The binder covers a stretch of an archaeal DUF488 domain-containing protein where a helix displays a tryptophan, small nonpolar side chains and several charged ones. An arginine-rich loop lies to one side. The binder, a helical minibinder of 75 residues, meets this surface with its second and third helices.

Target sequence: MQTSNFARSGSHPRAVAISRTRPRGWTGRIYEPLAPPWRLLAEALSGEIDEEEYIRRYRAEVLSKLDPAAVYADLGEDAVLLCWENSGAFCHRRLVAEWFEEALGILVLEVDVVGSADPKQTRLLGFLFQPPKEVK

Starting binder sequence: MSLKERLKEIIREIIELLKELNKLSGGDSKIDKLIAIFEAAEDNVEEDDEDELEDLEDVKEFFRKKLEKYKKKKS

Predicted complex (target, then binder):
């Protein structure tokens, strides 16, 4: 299982949208239970709440109500979980990856950002070890 | 009016509120992202969804209140 965004992996055969919205004409699989609630998304993007509060709210409102083993089985081990945000930007897909790792011991890696194609490095550089490349 | 049409109408109202906020703020990339997300949401509406309607009514009220606060601070 991996994470990515629509720009890089929108055509992937195992792509699963976990965002609240999808690009126009996108026909891939949608997994709504992991999508952030509309109100939480509105508060976060409008700047009403910060990242720490968003993390707390997403965990409390979404992840705490779900069984990680059941969700993993529903998604499939080869799923590529998609949001809109670039790899350097915060997104709830990072919280889902951490959630699977903590609960199941499964490493969920972000698909390579730019110029990297090393499968060995992908295995070693999970979300926790791959810092945002650029802070602009 | 169907639930699908009501969903699209609510989303359009939210977009209009966001455009007004953007105008008053002099342009903000975060508000531009919100507009793009709700434009995608309008395009994504395919079936009736009462829970989605209720959630979007709440979001509309959230942005209406935010706009009113903004107008008071700028006046």
């Amino acid at each position: 299982m991996q994470t990515s965004n629509f720009a890089r992996s929108g055509s992937h055969p195992r792509a699963v949208a976990i965002s609240r919205t999808r690009p126009r004409g996108w026909t891939g699989r949608i997994y709504e239970p992991l999508a952030p609630p509309w109100r939480l998304l509105a508060e976060a993007l409008s700047g009403e709440i910060d990242e720490e509060e968003y993390i707390r709210r997403y965990r409390a409102e979404v992840l705490s109500k779900l069984d990680p083993a059941a969700v993993y089985a529903d998604l499939g081990e080869d799923a590529v979980l998609l949001c809109w945000e670039n790899s350097g930007a915060f997104c709830h897909r990072r919280l889902v990856a951490e959630w699977f790792e903590e609960a199941l011991g499964i490493l969920v890696l972000e698909v390579d950002v730019v110029g990297s194609a090393d499968p060995k490095q992908t295995r070693l550089l999970g979300f926790l070890f791959q810092p945002p490349k650029e802070v602009k | 009016m169907s639930l699908k049409e009501r969903l699209k109408e609510i989303i359009r109202e939210i977009i209009e509120l966001l455009k007004e906020l953007n105008k008053l703020s002099g342009g903000d990339s975060k508000i531009d992202k919100l507009i793009a997300i709700f434009e995608a949401a309008e395009d994504n509406v395919e079936e009736d969804d009462e829970d989605e309607l209720e959630d979007l009514e709440d979001v509309k009220e959230f942005f209406r209140k935010k706009l009113e606060k903004y107008k008071k601070k700028k006046s």

All structures and binding effects described here are predicted by computation, and none is an experimental result. Each variant is made from the template, meaning the best design so far, and is compared with it. Changes always refer to the binder.

The variant K30W+N44A+D58W+F62I is computed to be strongly unfavorable. In the template, the binder's Asn44 hydrogen-bonds to the backbone of target Arg22, Asp58 pairs with target Arg39, and Phe62 lies across target Arg39, Ala42, Glu43 and Glu48. Alanine and tryptophan cannot replace those polar links, but no reliable complex emerges to show which change matters.

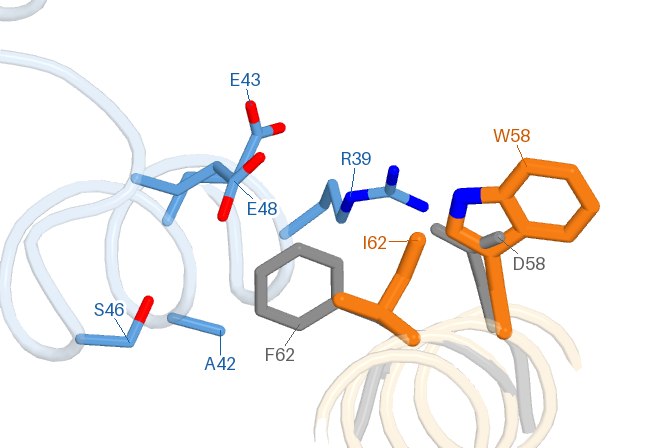
F62I and D58W overlaid on the template's pose near target Arg39, Ala42 and Glu43, with old side chains gray, new ones orange and target residues blue. Dashes in these pictures mark polar contacts in a single prediction; the text follows the consensus of the predictions, so the two can differ.

F38R+D55S+L56P+F63W is also computed to be very unfavorable. The binder's Phe38, Asp55 and Leu56 normally surround target Trp38, while Phe63 rests on target Ala42. The variant has no dependable binding position. Proline may disrupt helix 3, and arginine puts a charge where a ring was.

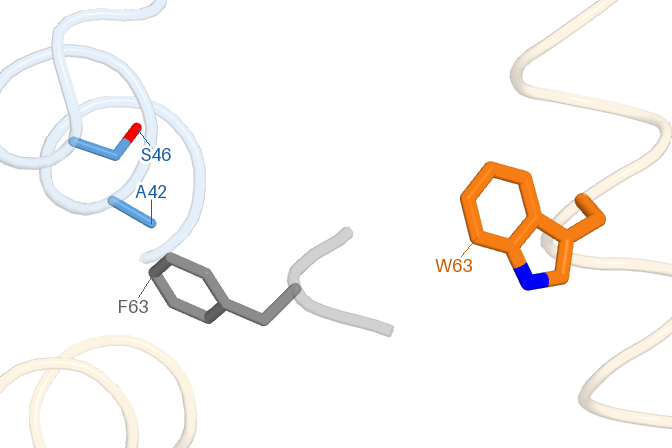
F63W overlaid on the template's pose beside target Ala42 and Ser46.

For N44K+E52R+L56M+F62L, the computed effect is sharply unfavorable. The binder's Glu52 sits near target Glu32, so reversing its charge looks attractive, but it also accepts a hydrogen bond from target Trp38, which arginine cannot do. With the pose uncertain, this loss cannot be separated from the others.

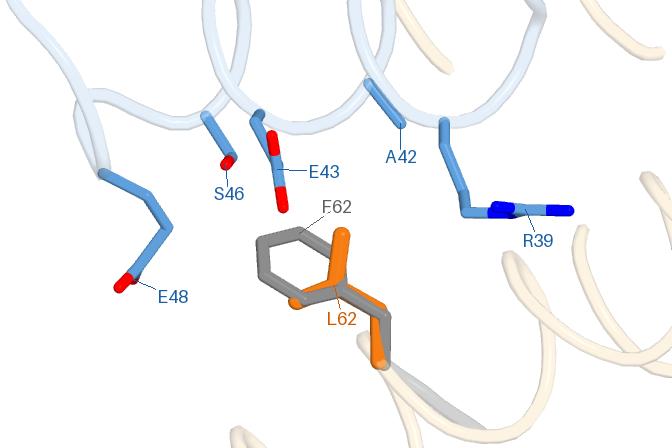
F62L with target Arg39, Ala42, Glu43 and Glu48.

K30H+I37L+D43K+D55Y is computed to be highly unfavorable, again without a clear pose. The binder's Ile37 and Asp55 both touched target Trp38, and Asp43 formed a salt bridge with target Arg24. Lysine could turn that attraction into repulsion.

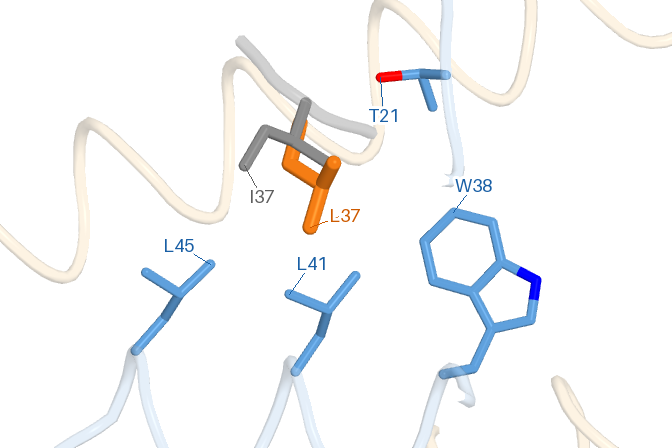
I37L among target Thr21, Trp38, Leu41 and Leu45.

The single change N44Y is computed to be strongly unfavorable. Tyrosine hydrogen-bonds to the backbone of target Pro23, but gives up both the packing and the hydrogen bond that asparagine made with target Arg22. Farther off, the binder's Lys66 leaves target Ser46. A polar link to Arg22 seems to be worth more than a bulky ring reaching elsewhere on the loop.

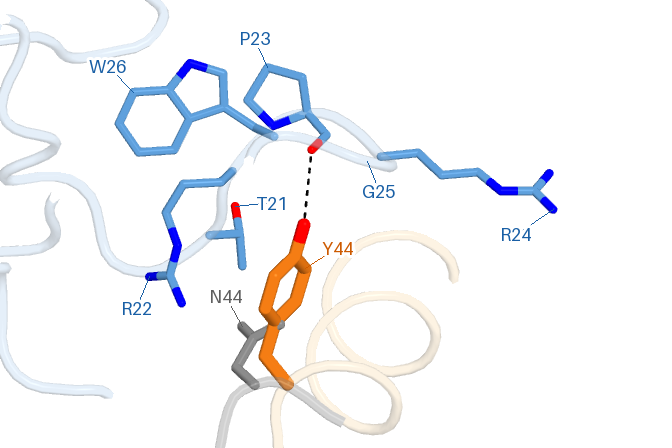
N44Y beside the target loop from Thr21 to Trp26.

With D58V+F62P+F63Q+K66E, the result is computed to be very unfavorable, and the binder cannot be placed reliably. The changes remove the groups that formed salt bridges with target Arg39 and Glu48, along with both rings over target Ala42. Proline may also distort the helix.

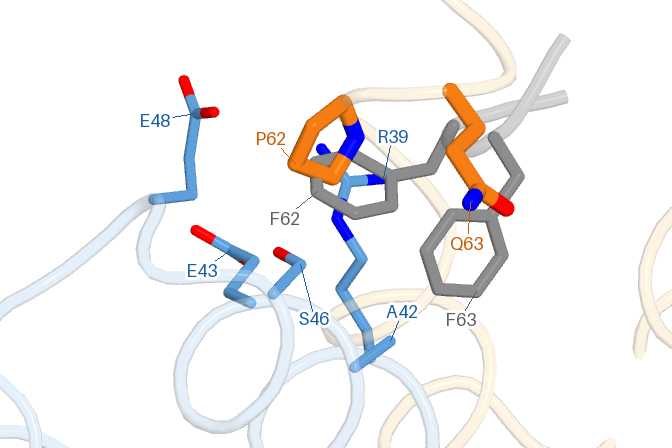
F62P and F63Q overlaid on the template's pose near target Arg39, Ala42 and Ser46.

L56E alone is computed to be severely unfavorable. The binder's Leu56 packs against target Trp38, and with glutamate there no convincing complex is found. A likely reason is the cost of stripping water from a carboxylate to seat it in a nonpolar contact.

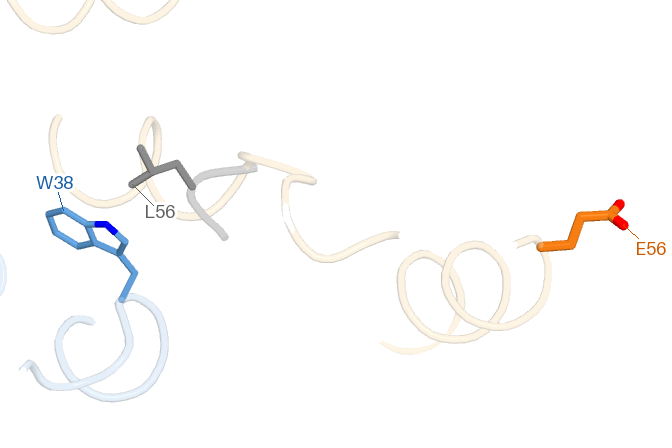
L56E overlaid on the template's pose next to target Trp38.

A40L+A41Y+E52F+F62L is computed to be unfavorable. The binder's position 40 moves from target Thr21 to Trp84, and the new Tyr41 and Phe52 both touch target Trp38. However, Phe52 cannot keep the hydrogen bond to that ring, Leu62 no longer covers target Arg39 or Ala42, and the binder's Asn44 loses target Arg22. The added bulk apparently fails to repay these losses.

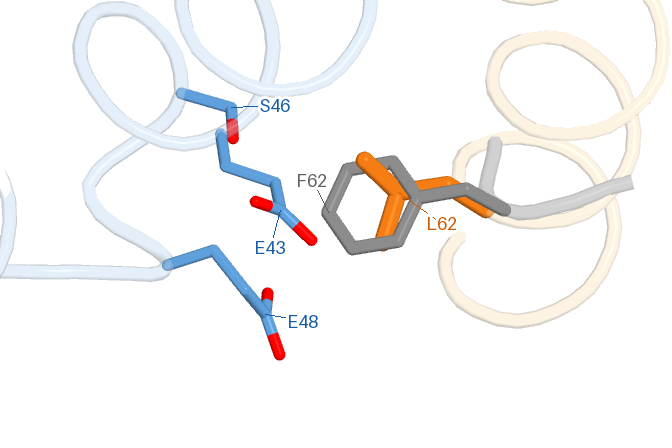
F62L near target Glu43, Ser46 and Glu48, with the old binder overlaid on the new pose.

The computed outcome of A41S+N44L+F62N+K66L is strongly unfavorable. Two nonpolar residues that packed on the target helix become polar, while the polar partners of target Arg22 and Glu48 become leucines. The mismatch is a plausible cause, though the pose is too uncertain to confirm it.

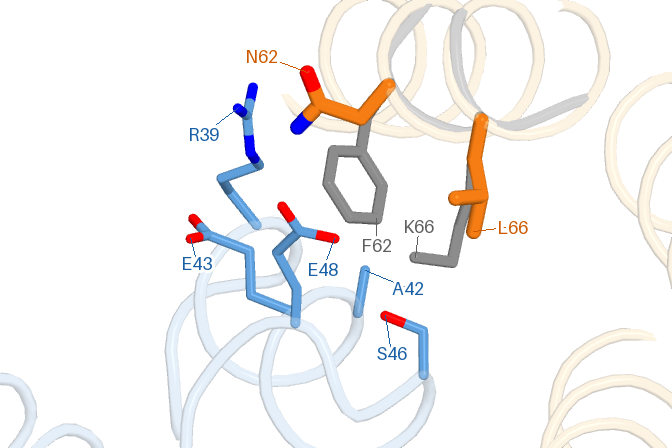
F62N and K66L overlaid on the template's pose near target Ala42, Ser46 and Glu48.

L7I+F38Y+A40L+N44D is computed to be about neutral, so the template stays. The binder's Tyr38 keeps a ring against target Trp38, Leu40 extends from target Thr21 to Arg24 and Trp84, and Asp44 trades the backbone hydrogen bond for a salt bridge with target Arg22. Position 7 is outside the interface. Gains may be offset by losses, including the bond from the binder's Glu52 to target Trp38.

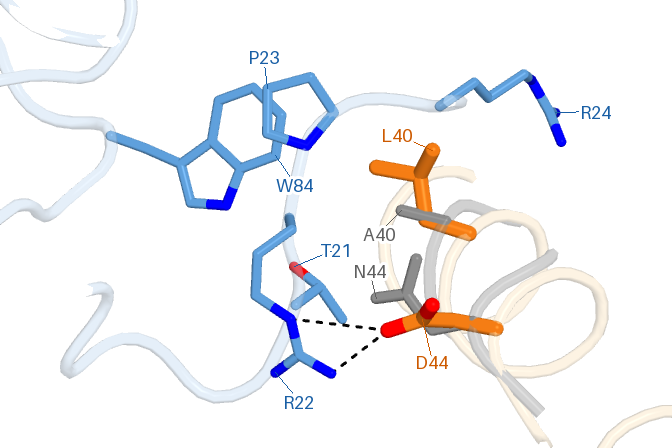
A40L and N44D with target Thr21, Arg22, Arg24 and Trp84.

I15L+S29P+A40L+N44Q is computed to be favorable and becomes the template. The binder's Leu40 again spans target Thr21, Arg24 and Trp84. Gln44 retains the amide chemistry of asparagine, bonds to the backbone of target Arg22 and also packs on Thr21. Elsewhere, the binder's Asp55 gains contact with target Pro37 and a hydrogen bond to the Trp38 backbone. Positions 15 and 29 make no lasting target contact, so a better fit at the loop is the likelier explanation, although no change is isolated.

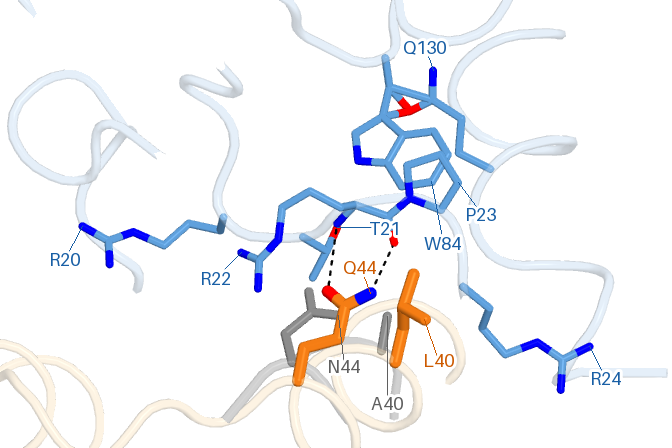
N44Q and A40L with target Thr21, Arg22, Arg24 and Trp84, the old binder overlaid on the new pose.

On this template, F38L is computed to be unfavorable. Leucine still touches target Trp38, while neighboring contacts shift and the binder's Asp58 stops packing on target Arg39. Since tyrosine was tolerated in an earlier combination, a broad aromatic face probably suits this position better than a branched chain.

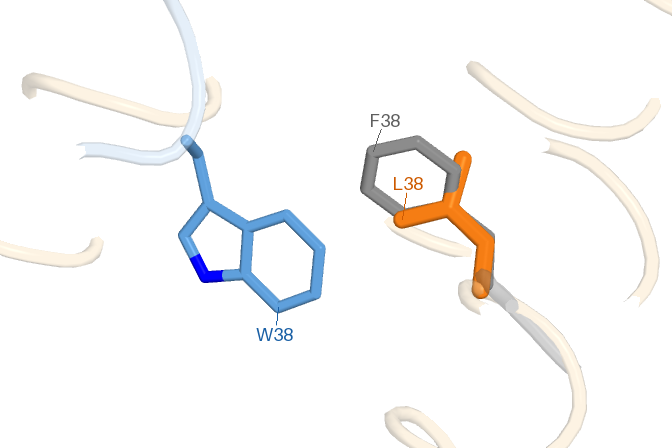
F38L against target Trp38.

The change K33R is computed to be favorable, and it is carried forward. Lysine packed on target Phe127, whereas arginine lies on target Leu45; the binder's Asp58 loses its packing on target Arg39. Arginine keeps the charge and offers a flat end group with more hydrogen-bond donors, but these contacts alone do not explain the gain.

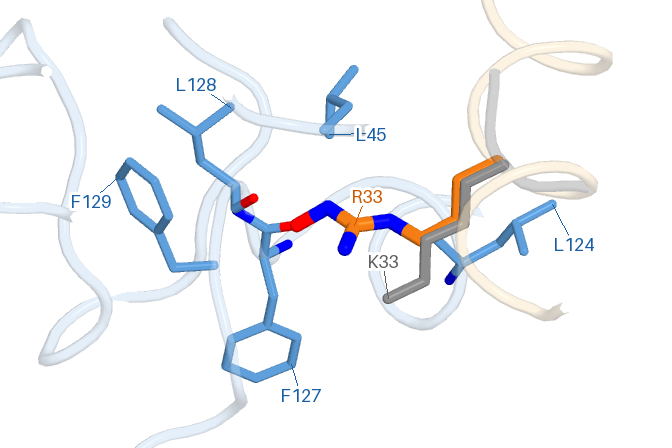
K33R near target Leu45, Leu124, Phe127 and Leu128.

K30Y+Q44Y+D55F+V59I is computed to be very unfavorable and yields no trustworthy pose. Tyrosine at position 44 was already costly by itself. In addition, phenylalanine cannot make the hydrogen bonds from the binder's Asp55 to the backbone of target Trp38 and Arg39, and isoleucine may crowd the site where Val59 meets target Trp38, Arg39 and Ala42.

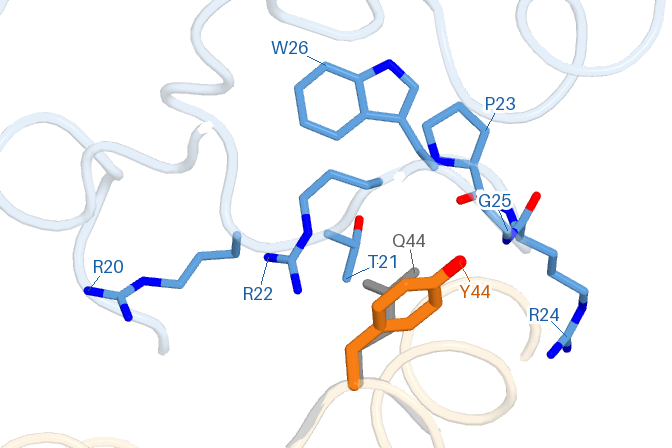
Q44Y overlaid on the template's pose beside target Thr21, Arg22 and Pro23.

For R33I+A36I+D43Y+E52K, the effect is computed to be strongly unfavorable. The binder's Ile36 reaches target Leu124, but Ile33 only grazes target Leu45 and Tyr43 forfeits the salt bridge with target Arg24. Lys52 does pair with target Glu32, yet it approaches the positive Arg20 and loses the hydrogen bond to Trp38. Relieving one repulsion can create another.

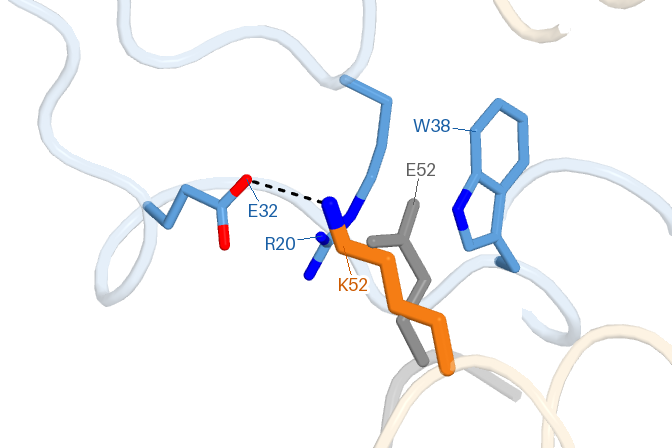
E52K among target Arg20, Glu32 and Trp38.

L34S+I37V+D58S+K69R is computed to be favorable and gives a new template. The binder's Ser34 largely withdraws from target Leu45 and Ser46, while Val37 packs on Leu45 in place of the former contact with Trp38. Ser58 hydrogen-bonds to target Arg39, which aspartate had come to touch only lightly, and Arg69 just reaches target Glu48. The binder's Arg33 now bonds to the backbone of target Ala44 and Leu45. Smaller side chains may let the helices settle more closely, but the credit belongs to the set.

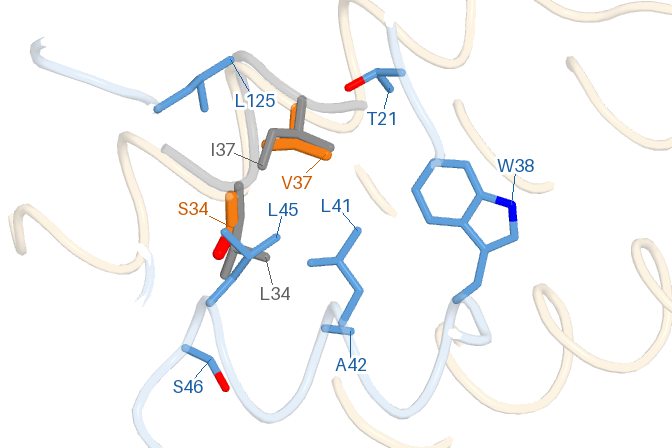
I37V and L34S near target Trp38, Leu41, Leu45 and Ser46.

K30L+R33L+S58G+F62E is computed to be highly unfavorable. The binder's Leu33 still packs on target Leu45 but cannot make arginine's hydrogen bonds to the backbone of target Ala44, Leu45, Phe127 and Leu128. Leu30 loosens from target Ser46 and Gly47, and Gly58 loses the bonds to target Arg39. Glu62 gains a salt bridge with Arg39, but gives up the ring's packing and sits near the like charge of target Glu48.

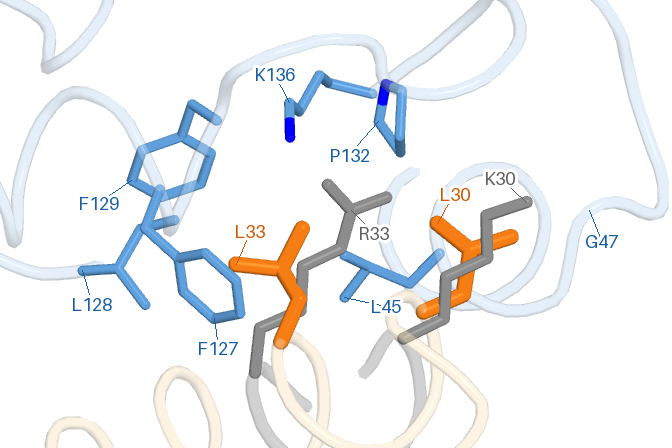
R33L and K30L near target Leu45, Gly47, Phe127 and Leu128.

The best design carries I15L+S29P+K33R+L34S+I37V+A40L+N44Q+D58S+K69R. It is computed to be far more favorable than the start, with a confidently predicted interface.

Final binder sequence: MSLKERLKEIIREILELLKELNKLSGGDPKIDRSIAVFELAEDQVEEDDEDELEDLESVKEFFRKKLERYKKKKS

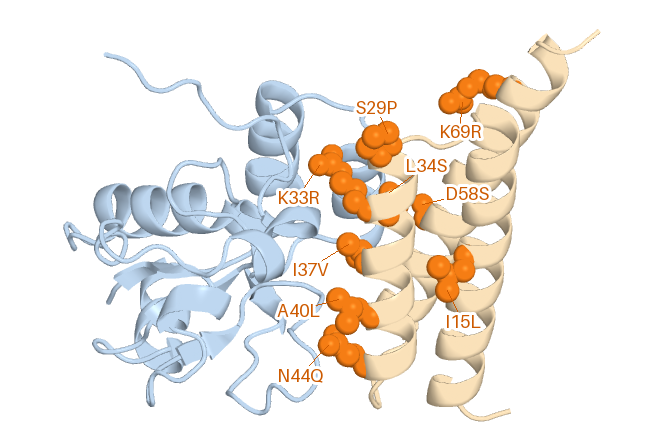
The final complex, with the target pale blue, the binder pale orange and side chains that differ from the start as orange spheres.

The predictions favor a binder that encloses target Trp38 with an aromatic ring at position 38, alanine at 41, leucine at 56 and valine at 59, with Glu52 and Asp55 supplying hydrogen bonds at the rim. Along the rest of the target helix, they favor phenylalanines at binder positions 62 and 63 over Ala42, serine at 58 beside Arg39, and lysine at 66 facing Glu48. Near target Leu45, the preferred arrangement has a compact valine at 37 and an arginine at 33 that can bond to exposed backbone. At the target loop, it has leucine at 40 reaching Trp84 and glutamine at 44 holding Arg22.

The clearest things to avoid, each predicted from a single change, are a negative charge at binder position 56, tyrosine at 44 and leucine in place of the ring at 38. Combined changes suggest, less firmly, avoiding prolines within helix 3, charge reversals at the rim and nonpolar replacements for hydrogen-bonding side chains.